# Mutating a nanobody against an HTH crp-type domain-containing protein

The target was a bacterial HTH crp-type domain-containing protein.

Target sequence: MPTRGDKRLLSYFSECIKRTGSYEFDIPYNRQQLADYLNVERSALSNELSLMQRDGLIRYEKNHFAVTEQLG

Starting nanobody, numbered sequentially along the chain: QVQLVESGGSLVQPGGSLRLSCAASGRTYILSTSGWFRQAPGKEREFVAAISWNDGSTNYADSAKGRFTLSRDNTKNTVYLQMNSLKPDDTAVYYCAASFLDLLSTKASKYHYWGQGTQVTVSS

This is the structural model for those sequences.
Amino acid sequence: MPTRGDKRLLSYFSECIKRTGSYEFDIPYNRQQLADYLNVERSALSNELSLMQRDGLIRYEKNHFAVTEQLG
Amino acid sequence: QVQLVESGGSLVQPGGSLRLSCAASGRTYILSTSGWFRQAPGKEREFVAAISWNDGSTNYADSAKGRFTLSRDNTKNTVYLQMNSLKPDDTAVYYCAASFLDLLSTKASKYHYWGQGTQVTVSS
């Protein structure tokens, strides 16, 4: 069985930030394309994104993503 | 989500050593970077050290280099800060912090999870 798509997603976000120099970025994939790129099920990808947004880690719309800052 | 609990803070004499621990629980698979910040009375919170859960690479503040060592135990989801040659200037509340990003940031705003802090006091 495939391993955790959520770890692959986390690595992808880190790479996007390194590549763009920004905590806010666009990706060149829709959800199915991203799922294929990460080699994960689309539904698992969507669930993890929803959990991360619910938990306040990210905001996203379509292909645009932003990592939420934590100022405590 | 993720909970971080620091331990090991104590009163020590100058020149002494202390080991701080930070145990993570909950959804720990999302943690990619863990680190330590500290805050002395009347001062701003400052970066001490960070370590990658993925490859063990580290980033140390200048004030920590050569005296402090950060390490990790992936099986216990715990990071350790070994502090040697402690000085009165090291007196502070030490906070464990963690992020889902593997970037070893020196900026507190980039860390998503925080412990409650553990007091370290270096005094004669």
């Amino acid at each position: 069985m495939p391993t955790r798509g959520d770890k692959r997603l986390l690595s992808y976000f880190s790479e996007c930030i390194k590549r763009t120099g920004s905590y806010e970025f666009d990706i060149p994939y829709n959800r199915q394309q991203l799922a294929d790129y990460l080699n994960v099920e689309r539904s698992a990808l969507s669930n993890e994104l929803s959990l991360m947004q619910r938990d306040g880690l990210i905001r996203y719309e379509k292909n645009h993503f932003a990592v939420t800052e934590q100022l405590g | 989500q993720v909970q971080l609990v620091e331990s090991g803070g104590s009163l020590v004499q100058p020149g002494g050593s202390l080991r701080l621990s930070c145990a993570a629980s909950g959804r720990t698979y999302i943690l990619s970077t863990s680190g330590w910040f500290r805050q002395a009375p009347g001062k701003e919170r400052e970066f001490v050290a960070a370590i990658s859960w993925n490859d063990g690479s580290t980033n140390y503040a200048d004030s920590a280099k050569g005296r402090f060592t950060l390490s990790r135990d992936n099986t216990k989801n715990t990071v350790y800060l070994q502090m040697n040659s402690l000085k009165p200037d090291d007196t502070a509340v030490y906070y464990c912090a963690a992020s889902f990003l593997d970037l070893l940031s020196t900026k507190a705003s980039k860390y998503h999870y925080w412990g409650q802090g553990t007091q370290v006091t270096v005094s004669s």

Every structure and effect on binding reported here came from computation rather than experiment.

## Round 1: S109R

Binder Ser109, in CDR3, formed a backbone-to-backbone hydrogen bond with target Gln70. Replacing it with arginine was expected to leave the complex about as strong as that of the starting design, which remained the reference.

Arg109 kept the bond and added a salt bridge to target Glu69, while binder Arg27 lost its proximity to the like-charged target Arg54. Neither change brought a clear gain, perhaps because water competes well for exposed charges.

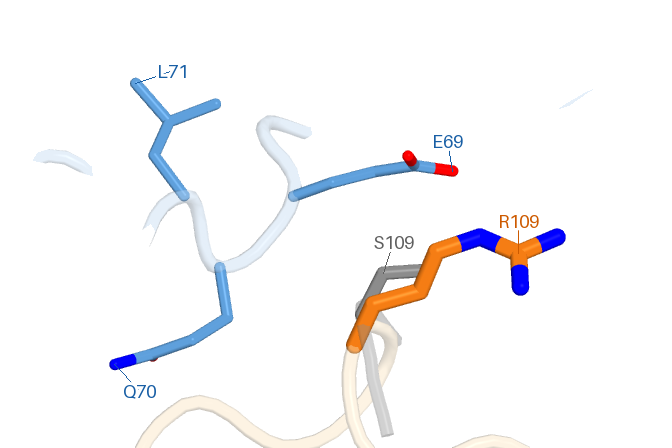
S109R near target Glu69, Gln70 and Leu71, with the old side chain gray, the new one orange and target residues blue. Each close-up shows one of several predicted models, with close polar atoms joined by dashes; a bond that most other predictions lack is treated as absent in the text.

## Round 2: K107R

Binder Lys107, also in CDR3, had no persistent contact with the target. Versus the reference, the K107R variant was probably an equally good binder, and it was not retained.

Arginine found no lasting partner either. Exchanging one positive side chain for another outside the contact surface presumably changed little.

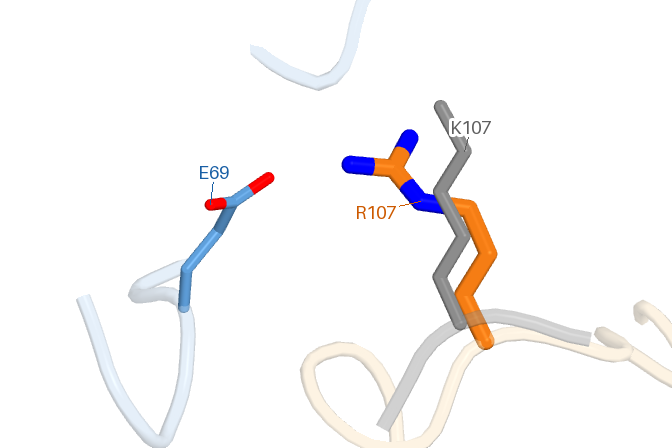
K107R shown with target Glu69.

## Round 3: F100G

Binder Phe100, in CDR3, rested against target Leu10, Met52, Leu57 and Val67. The F100G variant was predicted to bind far less strongly than the reference and was discarded.

The complex could not be modelled reliably. Glycine probably left this hydrophobic patch, formed by helix, loop and strand residues, unfilled, and may also have loosened CDR3.

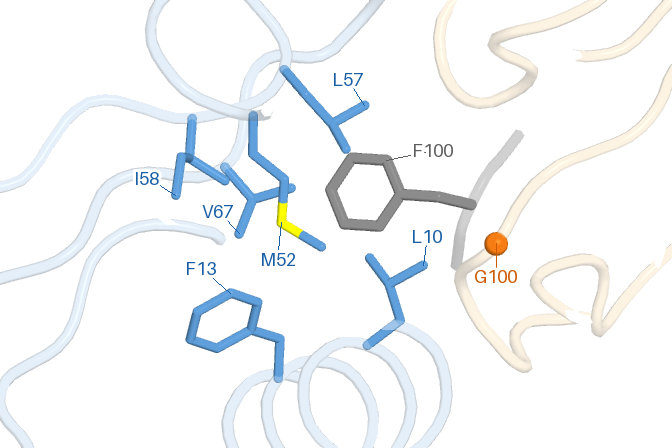
F100G among target Leu10, Phe13, Met52, Leu57, Ile58 and Val67.

## Round 4: D102E

Binder Asp102, in CDR3, made a backbone-mediated hydrogen bond with Ser14 on a target helix. Lengthening it to glutamate was expected to weaken the complex, so aspartate stayed.

No dependable binding geometry emerged. The charge was conserved, and a backbone bond does not readily explain the loss. The shorter side chain may have helped to shape the loop.

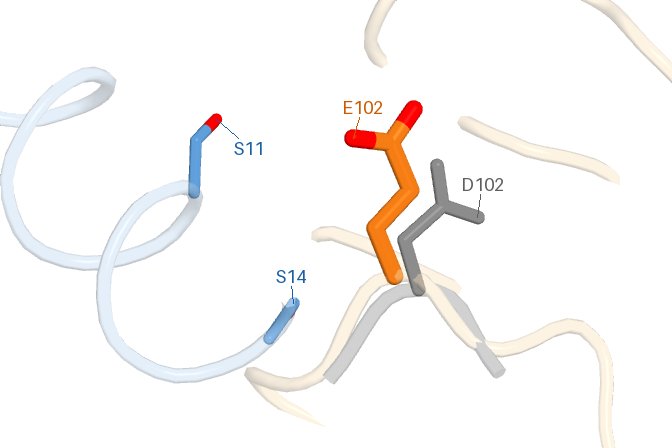
D102E beside target Ser11 and Ser14.

## Round 5: N54D

Binder Asn54, in CDR2, only grazed target Lys7. Versus the reference, the N54D variant was probably the weaker binder, and it was dropped.

Its placement on the target was uncertain. An acid near a lysine might seem favorable, and the original marginal contact did not account for the result.

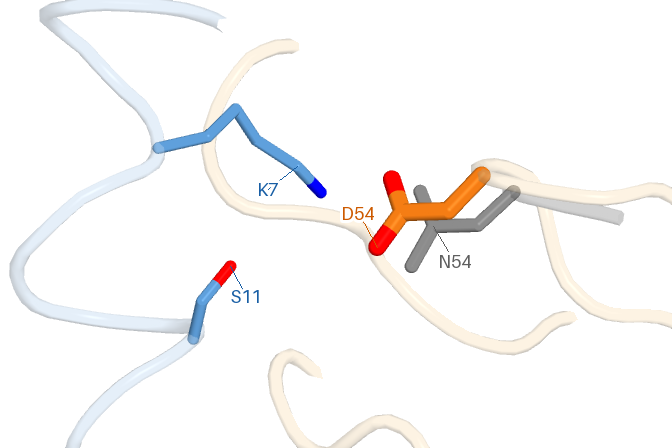
N54D near target Lys7 and Ser11.

## Round 6: R27E

Binder Arg27, in CDR1, formed salt bridges with Glu48 and Asp55 on a target helix and lay near target Arg54. In the prediction, the R27E variant bound less strongly than the reference and was rejected.

The model gave no trustworthy arrangement of the two chains. Charge reversal probably replaced attraction to the acidic residues with repulsion, outweighing any benefit near Arg54.

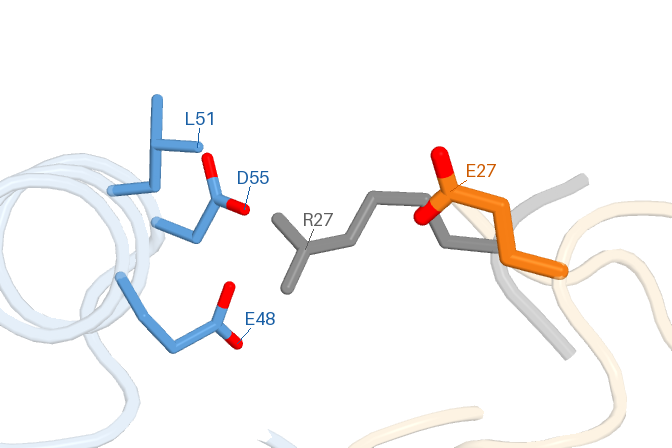
R27E facing target Glu48, Leu51 and Asp55.

## Round 7: F100D

This mutation placed aspartate at binder position 100, where the phenyl ring contacted target Leu10, Met52, Leu57 and Val67. It was expected to weaken the complex greatly and was not kept.

The binding mode was unresolved. Beyond the loss of the ring, a carboxylate would probably pay heavily for shedding water among these nonpolar side chains.

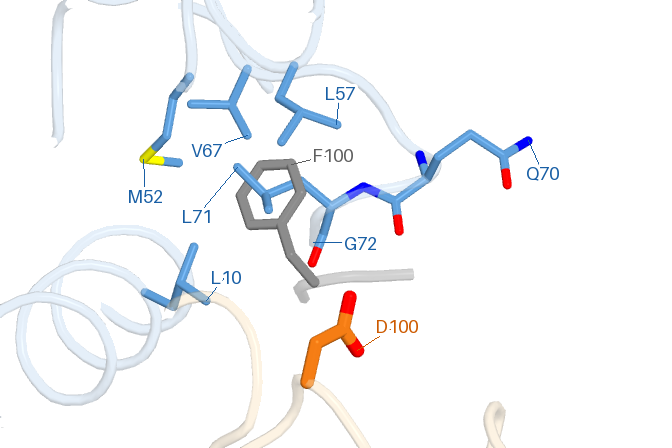
F100D with target Leu10, Met52, Leu57, Val67 and Gln70.

## Round 8: F100Y

Here a hydroxyl was added to binder Phe100, on the ring lying against the same hydrophobic patch. Versus the reference, the F100Y variant was probably the weaker binder, and phenylalanine was retained.

Again no reliable complex was obtained, although the predicted penalty was smaller than with glycine or aspartate. The ring plausibly preserved some fit, while the hydroxyl may have lacked room or a polar partner.

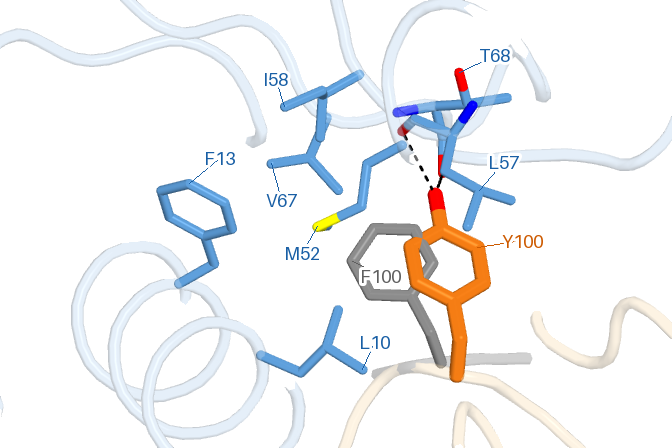
F100Y among target Leu10, Phe13, Met52, Leu57, Val67 and Thr68.

## Round 9: K110R

Binder Lys110, in CDR3, lay against target Tyr23 and formed a salt bridge with target Glu69, both loop residues. The K110R variant was predicted to bind more strongly and became the reference.

Arg110 preserved these interactions and also packed against Glu69. Its broad, flat guanidinium group probably offered more contact surface while keeping the positive charge. Elsewhere, binder Tyr29 lost its packing with target Asp6 and its backbone hydrogen bond with target Lys7.

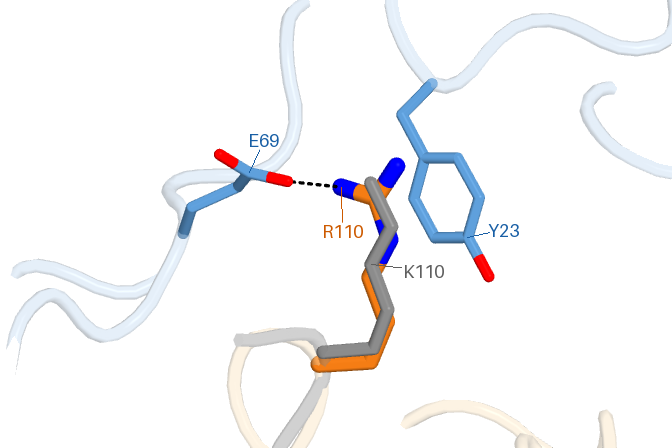
K110R beside target Tyr23 and Glu69.

## Round 10: R110Y

Binder Arg110, which contacted target Tyr23 and paired with target Glu69, was changed to tyrosine. The mutation was expected to weaken the complex substantially, and the K110R design remained the reference.

The variant could not be positioned with confidence. Tyrosine offers a flat surface but cannot form the salt bridge available to lysine and arginine, which suggested that positive charge mattered here.

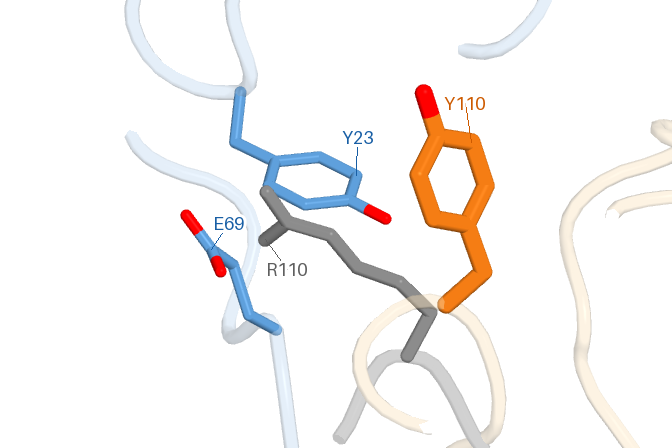
R110Y beside target Tyr23 and Glu69.

## Round 11: Y29E

In the reference, binder Tyr29 of CDR1 leaned on target Arg4 and hydrogen-bonded to target Glu48. Versus that design, the Y29E variant was probably a much weaker binder, and it was discarded.

No well-defined complex resulted. Glutamate removed the aromatic surface and the hydroxyl donor, and would likely be repelled by Glu48 and the nearby target Asp6.

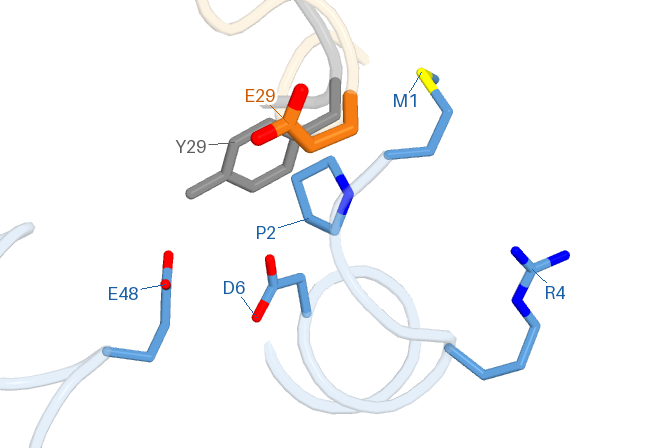
Y29E near target Pro2, Arg4, Asp6 and Glu48.

## Round 12: F100M

Binder Phe100, now touching target Ile58 as well as Leu10, Met52, Leu57 and Val67, was replaced with methionine. The variant was computed to bind far less strongly than the reference and was set aside.

Its position on the target was unreliable. Hydrophobicity alone appeared insufficient: together with the glycine, aspartate and tyrosine results, this pointed to a need for a rigid, wholly nonpolar ring.

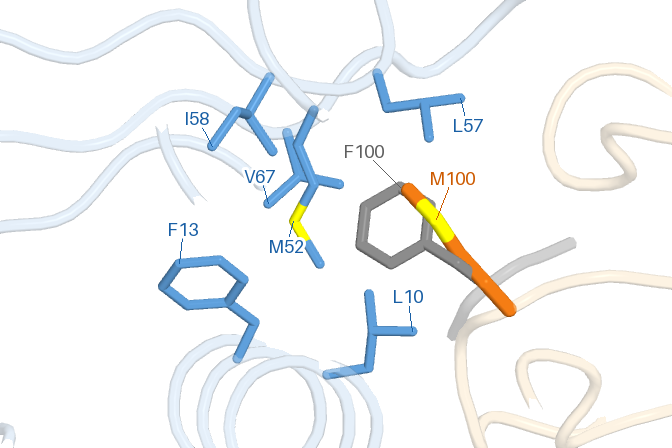
F100M among target Leu10, Phe13, Met52, Leu57, Ile58 and Val67.

## Round 13: W53Y

Binder Trp53, in CDR2, made only glancing contact with target Lys7. W53Y was expected to leave the strength of the complex essentially unchanged and was not adopted.

Tyr53 had no sustained contact with the target, suggesting that the larger ring had contributed little at this edge of the interface.

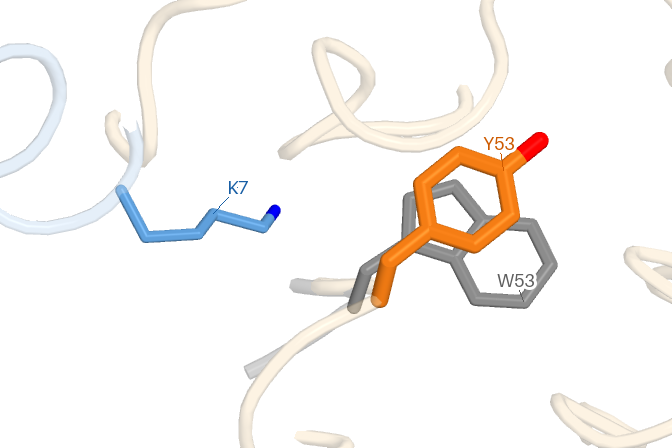
W53Y near target Lys7.

## Round 14: T28L

Binder Thr28, in CDR1, did not consistently touch the target. Versus the reference, the T28L variant was probably about as good a binder, so threonine stayed.

Leu28 likewise made no stable contact. Although its neighbors in the loop engaged the target, the added hydrophobic surface apparently had nothing to settle against.

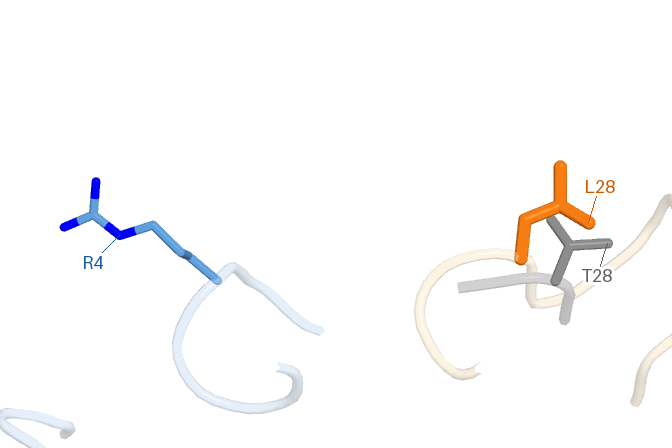
T28L shown with target Arg4.

## Round 15: S32L

Binder Ser32, in CDR1, just reached Lys7 and Leu10 on a target helix. The S32L variant was predicted to bind more strongly than the reference and replaced it, carrying K110R forward.

Leu32 packed against both residues, although binder Leu31 lost a backbone hydrogen bond with Lys7. The larger nonpolar side chain probably closed a gap beside Leu10 and the aliphatic stem of Lys7. Unlike position 28, this site had a suitable surface within reach.

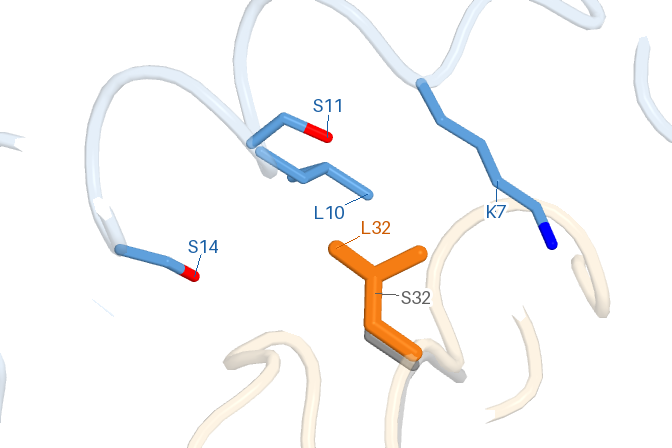
S32L alongside target Lys7, Leu10, Ser11 and Ser14.

## Round 16: S109R

S109R was tested again, now with S32L and K110R present. Binder Ser109 touched and hydrogen-bonded to target Glu69 and maintained its backbone bond with target Gln70. The mutation was expected to leave the complex about equally strong, and the reference stood.

Arg109 exchanged the hydrogen bond to Glu69 for a salt bridge and kept the other contacts. As in round 1, the extra charge appeared to add little, possibly because binder residue 110 already paired with Glu69.

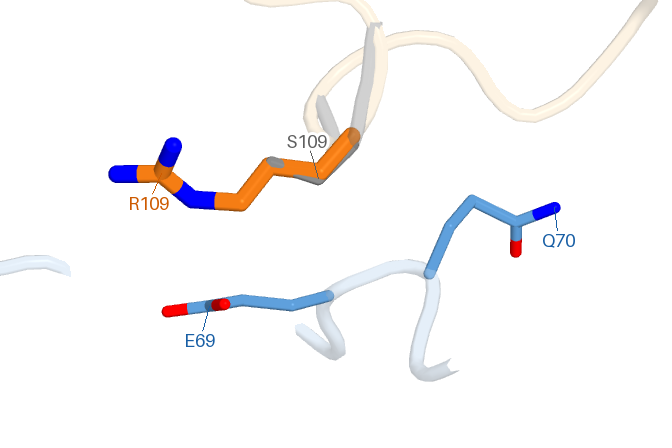
S109R next to target Glu69 and Gln70.

## Round 17: Y113S

Binder Tyr113, at the end of CDR3, lay against target Leu57. Versus the reference, the Y113S variant was probably a far weaker binder, and tyrosine was kept.

Ser113 made no lasting contact. Binder Leu101 also lost its packing with target Phe13, as did binder Ser109 with target Glu69. These wider losses suggested that the ring supported the conformation of CDR3 as well as covering Leu57.

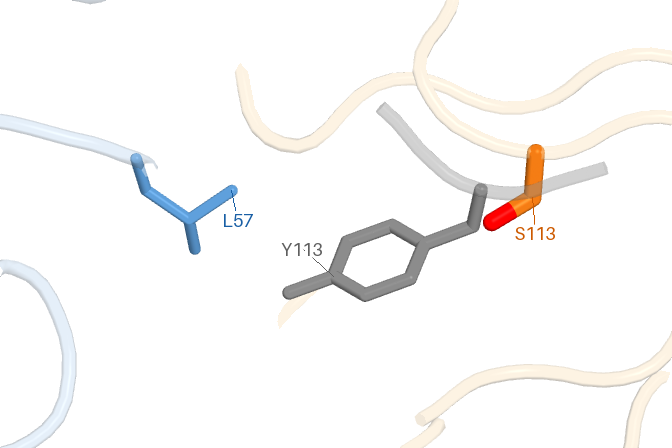
Y113S beside target Leu57.

## Round 18: S105V

Binder Ser105, in CDR3, had no regular contact with the target. The S105V variant was predicted to bind more strongly and became the reference.

Val105 only brushed target Tyr23, but binder Lys107 gained a salt bridge with target Glu69. So light a direct contact hardly explained the gain. The branched side chain may have favored a loop shape that brought Lys107 into range.

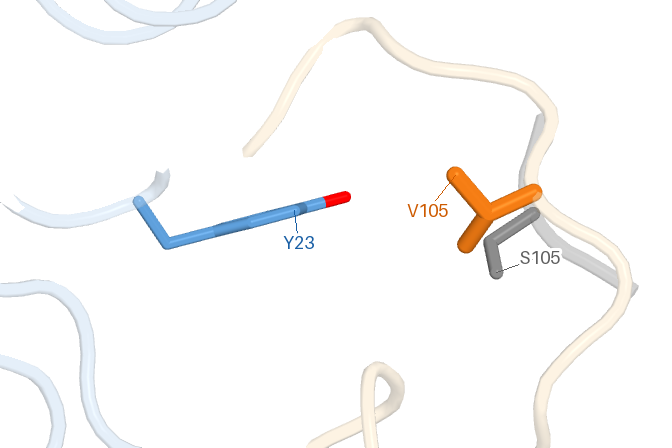
S105V near target Tyr23.

## Final design

The best design combined S32L, S105V and K110R. It was predicted to bind far more strongly than the starting nanobody, with moderate confidence in the modelled interface.

Final sequence: QVQLVESGGSLVQPGGSLRLSCAASGRTYILLTSGWFRQAPGKEREFVAAISWNDGSTNYADSAKGRFTLSRDNTKNTVYLQMNSLKPDDTAVYYCAASFLDLLVTKASRYHYWGQGTQVTVSS

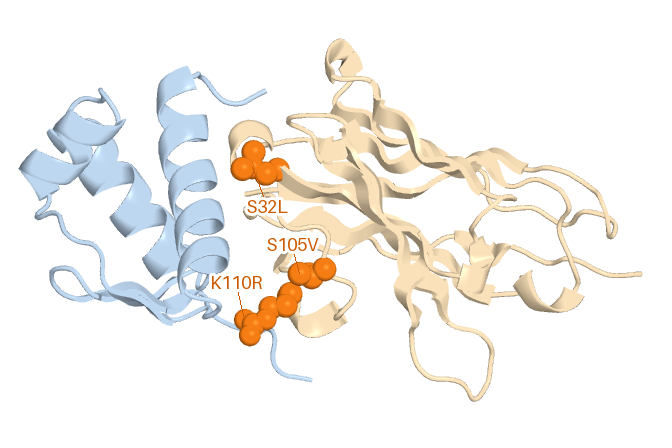
The final complex, with the target pale blue, the binder pale orange and side chains that differ from the start as orange spheres.

## What the predictions favor

The predictions favored a hydrophobic center built on binder Phe100, set against target Leu10, Met52, Leu57, Ile58 and Val67. Leucine at binder position 32 extended the coverage of Leu10. Binder Ile30 also contacted Leu10, while Leu101 and Leu103 covered target Ile17 and Tyr23, and His112 met target Leu57 and Thr68, but these binder positions were not varied.

Around this center, the models favored positive charge facing the target's acids: binder Arg27 at Glu48 and Asp55, and binder Arg110 at Glu69. They also preferred the binder's aromatic Tyr29 as a hydrogen-bond partner for target Glu48. Within CDR3, Asp102, Val105 and Tyr113 were favored, possibly for loop shape, since none showed firm side-chain contact with the target in the final model.

The predictions argued against smaller, flexible or polar replacements for binder Phe100, acids at binder positions 27, 29 and 54, glutamate at 102, an uncharged ring at 110 and truncation of Tyr113. The substitutions tried at binder positions 28, 53, 107 and 109 made little predicted difference.